# Nanobody design notes: the DUF4097 domain-containing protein site

## The site and the starting design

A single tryptophan sits in the loops of this site, on a surface otherwise rich in valine, threonine, asparagine and glycine. The surface belongs to a bacterial DUF4097 domain-containing protein, and the sequence shown may be only one domain of it. The binder is a nanobody. No binding was measured: structures and rankings alike came from a structure prediction model.

Target sequence: MRHLPAIGLLVLAALPLTAQETRFTPALKAGDRLAISNINGSVTVTRTSGSTAEVVVTKTVKKGDGNLVKAIMEEDAGVVRVCTIYLNRDPDRTTCAGRNSIERGKGKELEVEMRYDVRVPSGVVFEGGTVNGEMSVRGLDRPATVNTVNGSITFDGAGASELQTVNGAITASFDRTGWVGASNIRTVNGAITLTLPSDASLEVSGSTVSGGVTSDFNVTTSGRWGPKRFSGTIGGGGRSLELETVNGAITIRKK

Starting nanobody: QVQLQESGGGLVQPGGSLRLSCAASGDISNIYSVGWYRQAPGHQRELVAVKRSGKPPNYTESVKGRFTISRDNARKMVYLQMNSLKPEDTAVYYCNAVTITVDFPRITYDPYWGQGTQVTVSS

In silico complex, binder last:
């Protein structure tokens, strides 16, 4: 009978507690929406040339029972949602739904990171957020909605409907300004840096409470004794773009 | 909507103490962070202290060890205890709150401000 040297072989098992992958590959067509909702961990988004979205979620268990934290996918009429759910307070949870359905992995007994790597097909509308993590979104060809709370946002793409954090900077570069709809870029504790093409055409406005406003485009500033506000028509005008922070500078650059 | 009202400002001599209070009302269930900012004449408003849900407080360097932010959820109050006050602490102090609304896939925040309370430190 052959006995495996149990000692030498076991070095392997101790390490899997640190990472697991879950992969989702929904088919999405132009005009469909892909929505990502996370809590603890970063989200990285890029565009893909194929028609299949890819959402790879890497779970790293730092403390507690990792089976209490899962990524799930839901499909509904032109919308795919992938979200992180927590079972420690709601063991029967099977859905992403509801305004207050996000469970933070709070508590001294559970610490689990869920890192999202997302590939978005051309023409698909991305909406996504986390709470404790960075958002990195690159190369999208439709306006996106991107949110975090404790983390910075780095965005490069055709444009955005919303870029929002609370504790972090927002660095954004738009390729075009002719998209339909208004745009908002907001933080509380962080700077906003927006780079626009030299032929940009839009209405810009914004404010900061504690920080300066610098723009390569002509804007009118006001609030000489208090919070700084600005507004301006860039090029031929058009869609409105609003930039707001509380504690941070606002910088608008020309490519 | 969140409404914030500061109180407790006043005139104090250097080395003295004040406690600022901020009463919060309205839709306060979604408050993520509370904070205090101050604005001296001729200066921009600056962060003094912030307390985020589940995190330790953070302070601007010039007030560390002298100022303490705290929150009483039962009384719906936010406090700023200011000790060892200096003339450079003279400013209007503003209470701030940030709410977070989570509606998958969106996370939305809104900041709210009080009207301010004057603190004057002079000999």
């Amino acid at each position: 009978m052959r006995h495996l040297p149990a000692i030498g072989l076991l070095v392997l098992a101790a390490l899997p507690l640190t990472a697991q992958e879950t992969r989702f590959t929904p088919a999405l067509k132009a005009g469909d929406r892909l929505a990502i909702s996370n809590i603890n961990g970063s989200v990285t988004v890029t565009r893909t040339s194929g028609s299949t979205a890819e959402v790879v979620v890497t779970k790293t268990v730092k403390k507690g029972d990792g089976n209490l934290v899962k990524a799930i996918m839901e499909e509904d009429a032109g919308v795919v949602r992938v979200c992180t759910i927590y079972l420690n307070r709601d063991p029967d949870r099977t859905t992403c739904a509801g305004r207050n359905s996000i469970e933070r992995g709070k508590g001294k007994e559970l610490e689990v990171e869920m890192r999202y790597d997302v590939r978005v097909p051309s023409g698909v509308v991305f909406e996504g957020g986390t709470v404790n993590g960075e958002m990195s979104v690159r190369g999208l060809d439709r306006p996106a909605t991107v949110n975090t709370v404790n983390g910075s946002i780095t965005f490069d793409g055709a444009g955005a409907s919303e870029l929002q954090t609370v504790n972090g900077a927002i660095t954004a570069s738009f390729d075009r300004t002719g998209w339909v709809g208004a745009s908002n870029i907001r933080t509380v504790n962080g700077a906003i840096t927006l780079t626009l093409p030299s032929d940009a055409s839009l209405e810009v406005s914004g404010s900061t409470v504690s920080g300066g406003v610098t723009s390569d485009f002509n804007v009118t500033t006001s609030g000489r004794w208090g919070p700084k506000r600005f507004s301006g028509t860039i090029g031929g005008g058009g869609r409105s773009l609003e930039l707001e922070t509380v504690n941070g500078a606002i910088t608008i650059r020309k490519k | 909507q969140v409404q914030l009202q500061e109180s407790g400002g006043g005139l104090v001599q250097p080395g003295g103490s004040l406690r600022l209070s901020c009463a919060a009302s309205g839709d306060i269930s979604n408050i993520y962070s509370v904070g205090w900012y101050r604005q001296a004449p001729g200066h921009q408003r600056e962060l003094v202290a912030v307390k985020r849900s589940g995190k330790p407080p953070n302070y601007t360097e010039s007030v560390k060890g002298r100022f303490t932010i705290s929150r009483d959820n039962a009384r719906k109050m936010v406090y700023l205890q200011m000790n060892s006050l200096k003339p450079e602490d003279t400013a209007v102090y503003y209470c701030n709150a940030v709410t977070i609304t989570v509606d998958f896939p969106r996370i939305t925040y809104d900041p709210y401000w009080g009207q301010g309370t004057q603190v004057t430190v002079s000999s």

Both chains are numbered sequentially from their first residue, so the nanobody numbers do not follow an antibody scheme. The tryptophan is the target's Trp225. Around it, the site combines strand residues, such as Glu127, Asn147, Gln164 and Arg186, with loops carrying Ile102, Val149 and Val188.

In the starting design, most contacts came from the binder's CDR3, residues 98 to 109. Tyr32 in CDR1, Arg52 in CDR2 and several framework residues added more. Each design below is compared with the current lead, which at first is this starting nanobody.

## CDR3 near Ser37 and Ile102

**Y32W + F104Y** changed two aromatic residues of the binder. Tyr32 lay against the target's Val149 and hydrogen-bonded to Asn150, while Phe104 packed against Ser37 and Cys96.

This design ranked lower, so the current lead stayed. The model did not settle on a placement for either new side chain, so the contacts cannot explain the drop or divide it between the mutations.

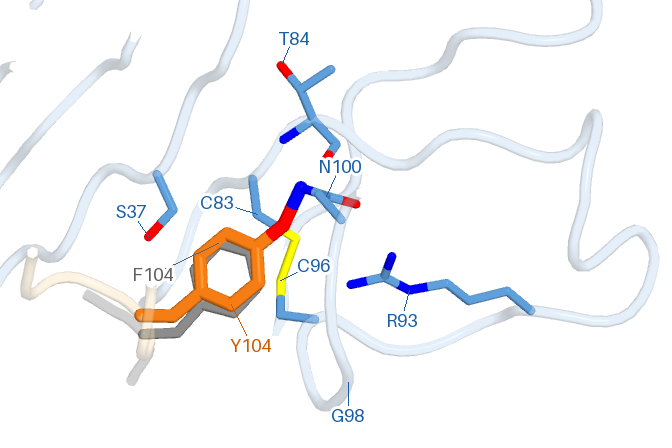
F104Y beside the target's Ser37, Cys96 and Asn100, with the old side chain in gray, the new one in orange and the target residues in blue. Dashes in these pictures mark polar contacts in a single prediction; the discussion ignores those that don't recur across predictions.

V102I + D103M altered two neighboring CDR3 positions. Val102 lightly brushed the target from Gly98 to Ile102, and Asp103 had no lasting contact.

The design ranked level with the current lead and was not carried forward. Ile102 of the binder now packed against the target's Ile102 and Val131, but Met103 still found no stable partner. Elsewhere, Tyr109 lost its hydrogen bond to the backbone of Thr165, which may have offset the added contact.

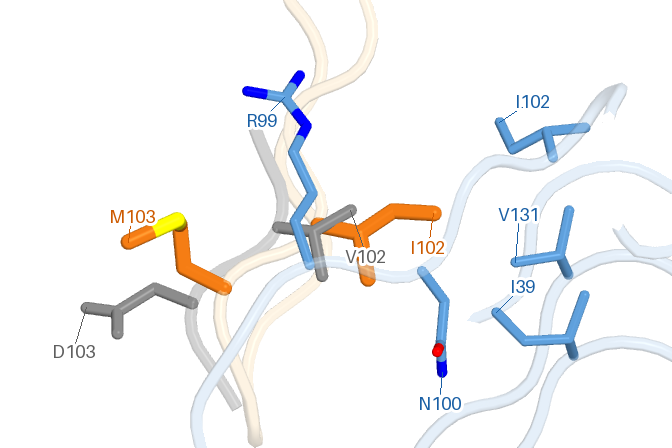
V102I and D103M near the target's Arg99, Ile102 and Val131.

F104L returned to the position facing Ser37 and Cys96, replacing the aromatic ring with a smaller, aliphatic side chain.

It ranked far higher and became the current lead, with Leu104 carried forward. Leu104 packed against Ser37, Ile39, Gly129 and Thr130, and its backbone hydrogen-bonded to Ser37. Arg52 gained a hydrogen bond to Asn150, Pro105 reached Gly128, and Arg106 formed a salt bridge with Glu127. A likely reason is that the smaller nonpolar side chain suited this surface better than a bulky ring.

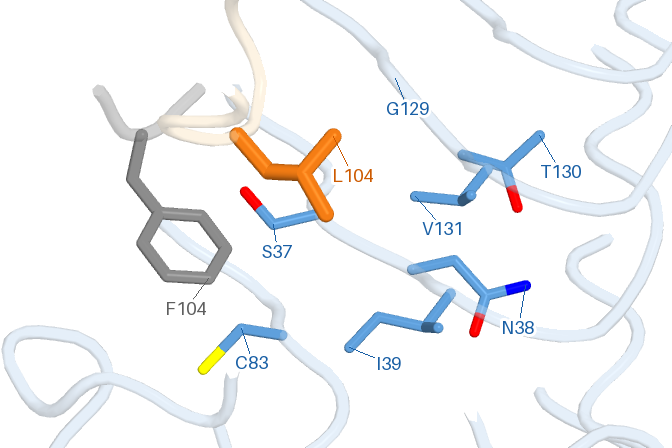
F104L beside the target's Ser37, Ile39, Gly129 and Thr130.

## CDR3 near Asn147, Val149 and Glu127

I107E placed a negative charge in the middle of CDR3. Ile107 had packed against the target's Asn147, Thr148 and Val149, and its backbone hydrogen-bonded to Gln164.

The design ranked far lower, and Ile107 was kept. No reliable position emerged for Glu107. The likely problem is a charged group where a nonpolar side chain had been packed.

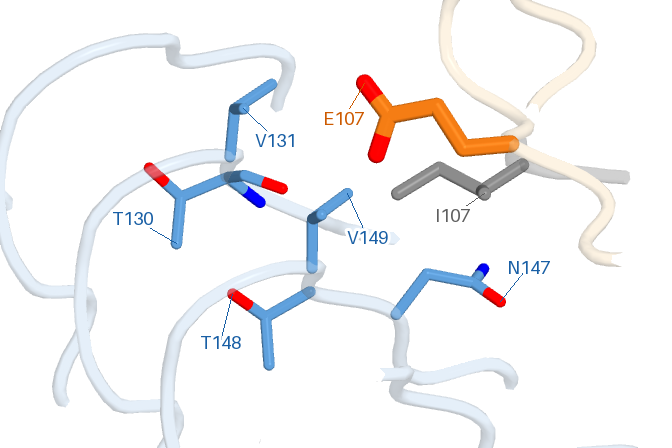
I107E near the target's Thr130, Asn147 and Val149.

V98I + P105S paired a slightly larger aliphatic residue with a small polar one. Val98 packed against Val188. Pro105 lay over Glu127 and Gly128, with a backbone hydrogen bond to Asn147.

This pair ranked far lower, leaving the current lead unchanged. Neither replacement could be placed with confidence, and the result does not show which mutation was responsible.

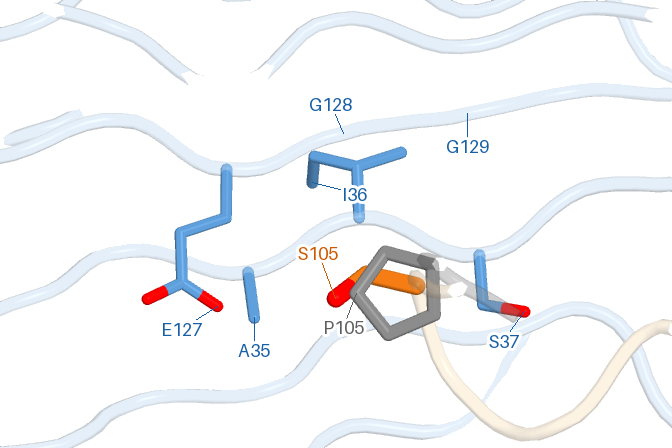
P105S near the target's Ala35, Glu127 and Gly128.

I100V + T101Y trimmed one CDR3 side chain and enlarged the next. Ile100 touched Val149, while Thr101 had no lasting contact with the target.

The design ranked higher, and both mutations were carried into the new current lead. Val100 now packed against the target's Ile102 instead of Val149, but Tyr101 showed no steady contact. These contacts do not clearly explain the gain, and the mutations were not separated.

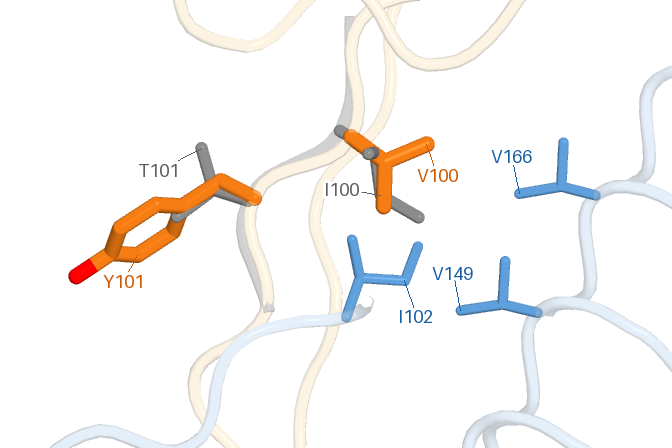
I100V and T101Y near the target's Ile102, Val149 and Val166.

## The surface at Gln164 and Arg186, and the loop at Glu103

T108S + Y109N made two polar replacements late in CDR3. Thr108 only grazed Gln164. Tyr109 packed against Gln164, Val166, Arg186, Thr187 and Val188; its side chain hydrogen-bonded to the backbone of Arg186 and Thr187, and its own backbone bonded to Arg186.

It ranked lower, so neither mutation was kept. Ser108 made the same slight contact as before. Asn109 hydrogen-bonded to Gln164 and the backbone of Thr165, but packed only against Val166. Asp110 also gained a salt bridge with Arg186. The lost aromatic packing probably contributed, though the two mutations came together.

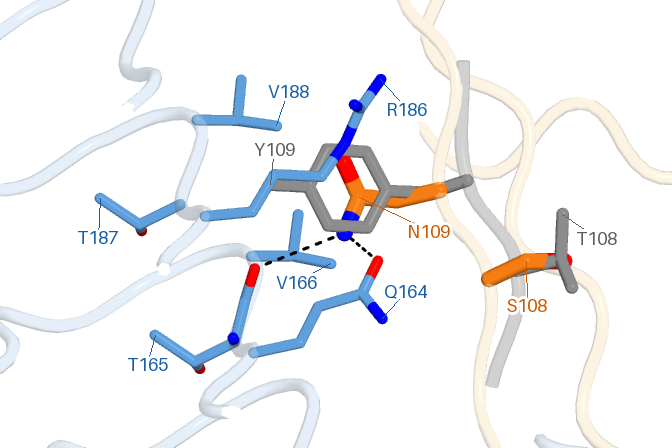
T108S and Y109N near the target's Gln164, Val166, Arg186 and Val188.

Y109F tested the same position alone, keeping the ring but removing the hydroxyl that had allowed side-chain hydrogen bonds to Arg186 and Thr187.

The design ranked higher and became the current lead, with Phe109 carried forward. Its ring kept all the earlier packing and added Thr165, while the backbone bond to Arg186 remained. Tyr37 also gained contact and a hydrogen bond with Asn247. The likely lesson is that a nonpolar aromatic face suited this patch better than one carrying a hydroxyl.

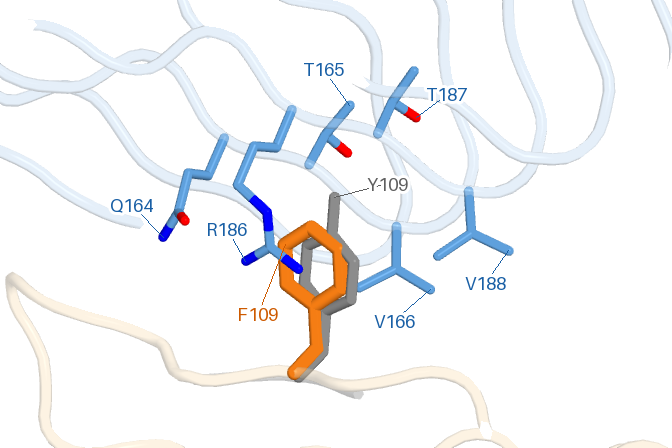
Y109F over the target's Gln164, Thr165, Val166, Arg186 and Val188.

S53Q lengthened a polar side chain in CDR2. Ser53 had made only marginal contact with Glu103.

The change left the ranking essentially flat, and Ser53 was retained. Gln53 packed against Glu103 and hydrogen-bonded to it. However, Tyr32 lost packing against Val166 and Tyr101 lost packing against Arg99, so the new contact may simply have been offset.

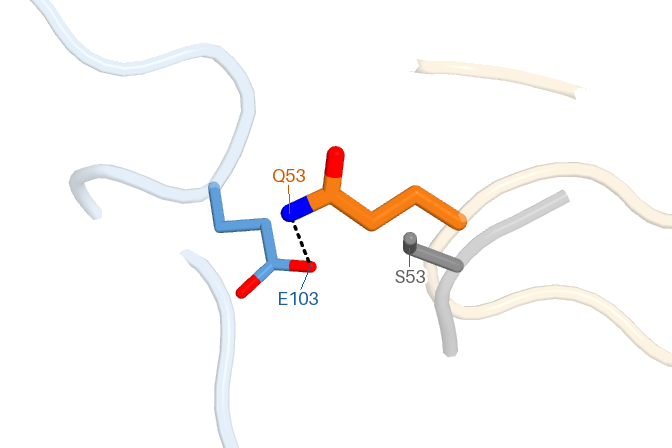
S53Q beside the target's Glu103.

L104T + F109M changed two nonpolar CDR3 anchors together. Leu104 packed against Ser37, Ile39, Gly129 and Thr130, and Phe109 covered the patch from Gln164 to Val188.

This combination ranked lower and was set aside. Thr104 gained a hydrogen bond to the backbone of Asn38 but lost Ile39. Met109 kept most of the packing, losing only Thr165. Reduced nonpolar contact is a plausible cause, but the share owed to each mutation is unknown.

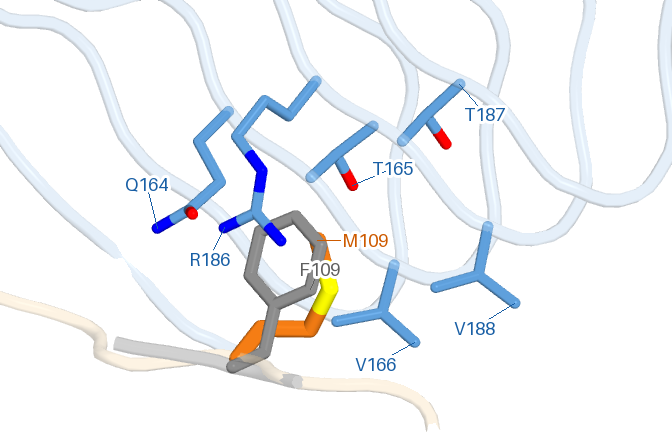
F109M over the target's Gln164, Thr165, Arg186 and Val188.

## Across Asn147, Glu127 and Arg99

I107K put a positive charge at the position where Ile107 packed against Asn147, Val149 and Gln164, with its backbone bonded to Gln164.

The ranking fell far below the current lead, and Ile107 stayed. Lys107 had no dependable modelled position. Together with I107E, this suggests that charge of either sign was poorly suited here.

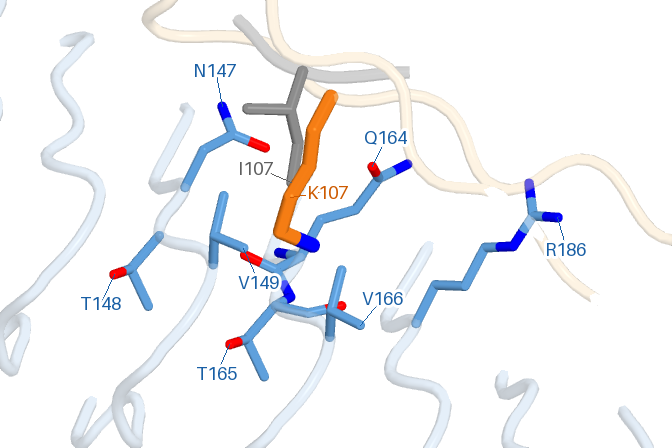
I107K near the target's Asn147, Val149 and Gln164.

V98R + R106Y added a charge at one CDR3 position and removed one at another. Val98 packed against Val188; Arg106 formed a salt bridge with Glu127 and packed against Thr145.

The design ranked far lower, and neither mutation was adopted. The whole binder shifted. Arg98 formed a salt bridge with Glu244 in place of its Val188 contact, while Tyr106 stayed near Glu127 and Thr145 and hydrogen-bonded to Glu127. Tyr32 lost its contacts with Val149, Asn150 and Val166. With both mutations present, the shift cannot be assigned to either.

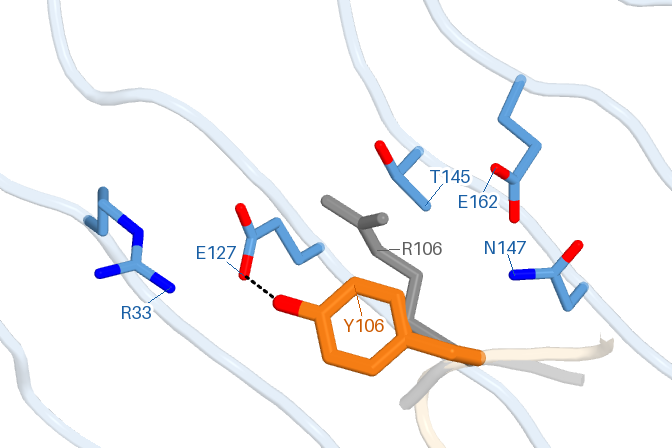
R106Y near the target's Glu127, Thr145 and Glu162.

R106K examined that second position alone, keeping the positive charge beside Glu127 and Thr145.

The outcome was a near tie, so Arg106 remained in the current lead. Lys106 still packed against Thr145 but no longer showed the salt bridge with Glu127. That bridge therefore appeared to matter little to the ranking.

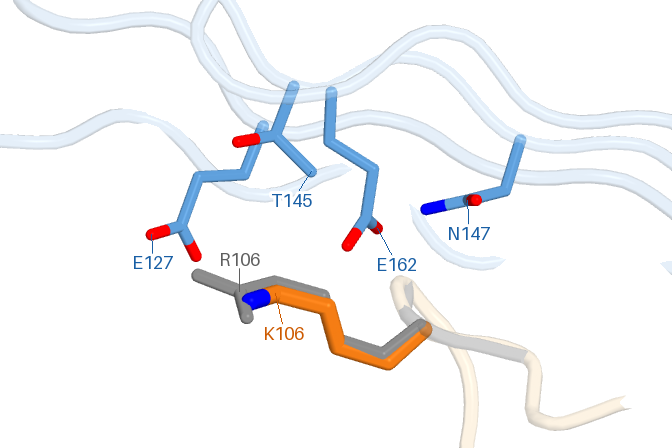
R106K near the target's Glu127, Thr145 and Glu162.

P105Y + F109Q introduced a large aromatic residue at one position and removed one at another. Pro105 touched Glu127 and Gly128 and made a backbone bond to Asn147; Phe109 packed broadly from Gln164 to Val188.

It ranked far lower and was not carried forward. Tyr105 actually gained contacts, including Ala35 and a hydrogen bond to Glu127. Gln109 hydrogen-bonded to Gln164 and the backbone of Thr165, but packed only against Gln164 and Val166. Lost aromatic packing may have contributed, although Tyr105 could also have been harmful.

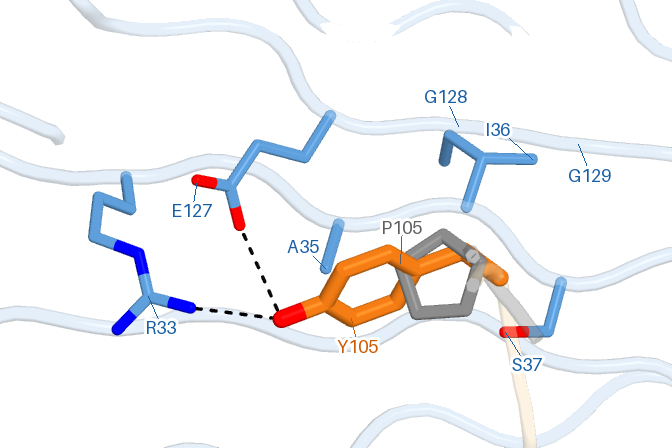
P105Y near the target's Ala35, Ser37, Glu127 and Gly128.

Y101E + L104F replaced an aromatic residue with an acid and restored a ring at position 104. Tyr101 packed against Arg99, while Leu104 contacted Ser37, Ile39, Gly129 and Thr130.

The pair ranked far lower, and the current lead held. Glu101 formed a salt bridge with Arg99. Phe104 reached Val131 but lost Ile39 and the backbone bond to Ser37. The poorer fit of the larger ring is a likely factor, with the effect of Glu101 unresolved.

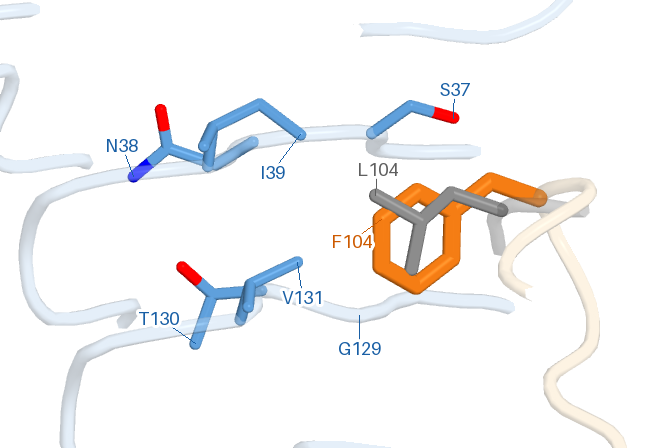
L104F near the target's Ser37, Ile39, Thr130 and Val131.

The best design overall was therefore the lead carrying I100V + T101Y + F104L + Y109F, which ranked far higher than the starting nanobody.

Final nanobody: QVQLQESGGGLVQPGGSLRLSCAASGDISNIYSVGWYRQAPGHQRELVAVKRSGKPPNYTESVKGRFTISRDNARKMVYLQMNSLKPEDTAVYYCNAVTVYVDLPRITFDPYWGQGTQVTVSS

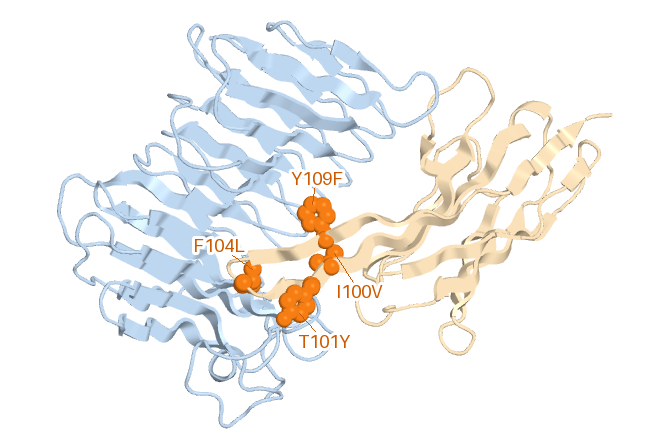
The whole final complex, with the target in pale blue, the binder in pale orange and the side chains that differ from the start as orange spheres.

## What this target wants from a binder

The predictions favor a CDR3 with nonpolar anchors at three positions. At 104, leucine suited the surface around Ser37, Ile39, Gly129 and Thr130; phenylalanine was clearly poorer in the direct comparison, while tyrosine and threonine were tried only in lower-ranking pairs. At 107, isoleucine was favored near Asn147, Val149 and Gln164, and either charge was strongly disfavored. At 109, phenylalanine was favored over tyrosine across Gln164 to Val188. Asparagine, methionine and glutamine all appeared in lower-ranking pairs, so their individual costs remain uncertain.

Position 106 tolerated either arginine or lysine near Glu127 and Thr145. Val98 and Pro105 are best kept for now, since every design that changed them ranked far lower, though always alongside another mutation. The same caution applies to Tyr32. Val100 and Tyr101 are supported as a pair, not individually.

Extra contacts at 53 or at 102 and 103 brought no predicted gain. The predictions therefore favor preserving the nonpolar CDR3 anchors over adding polar contacts at the edges, and avoiding charge at 107.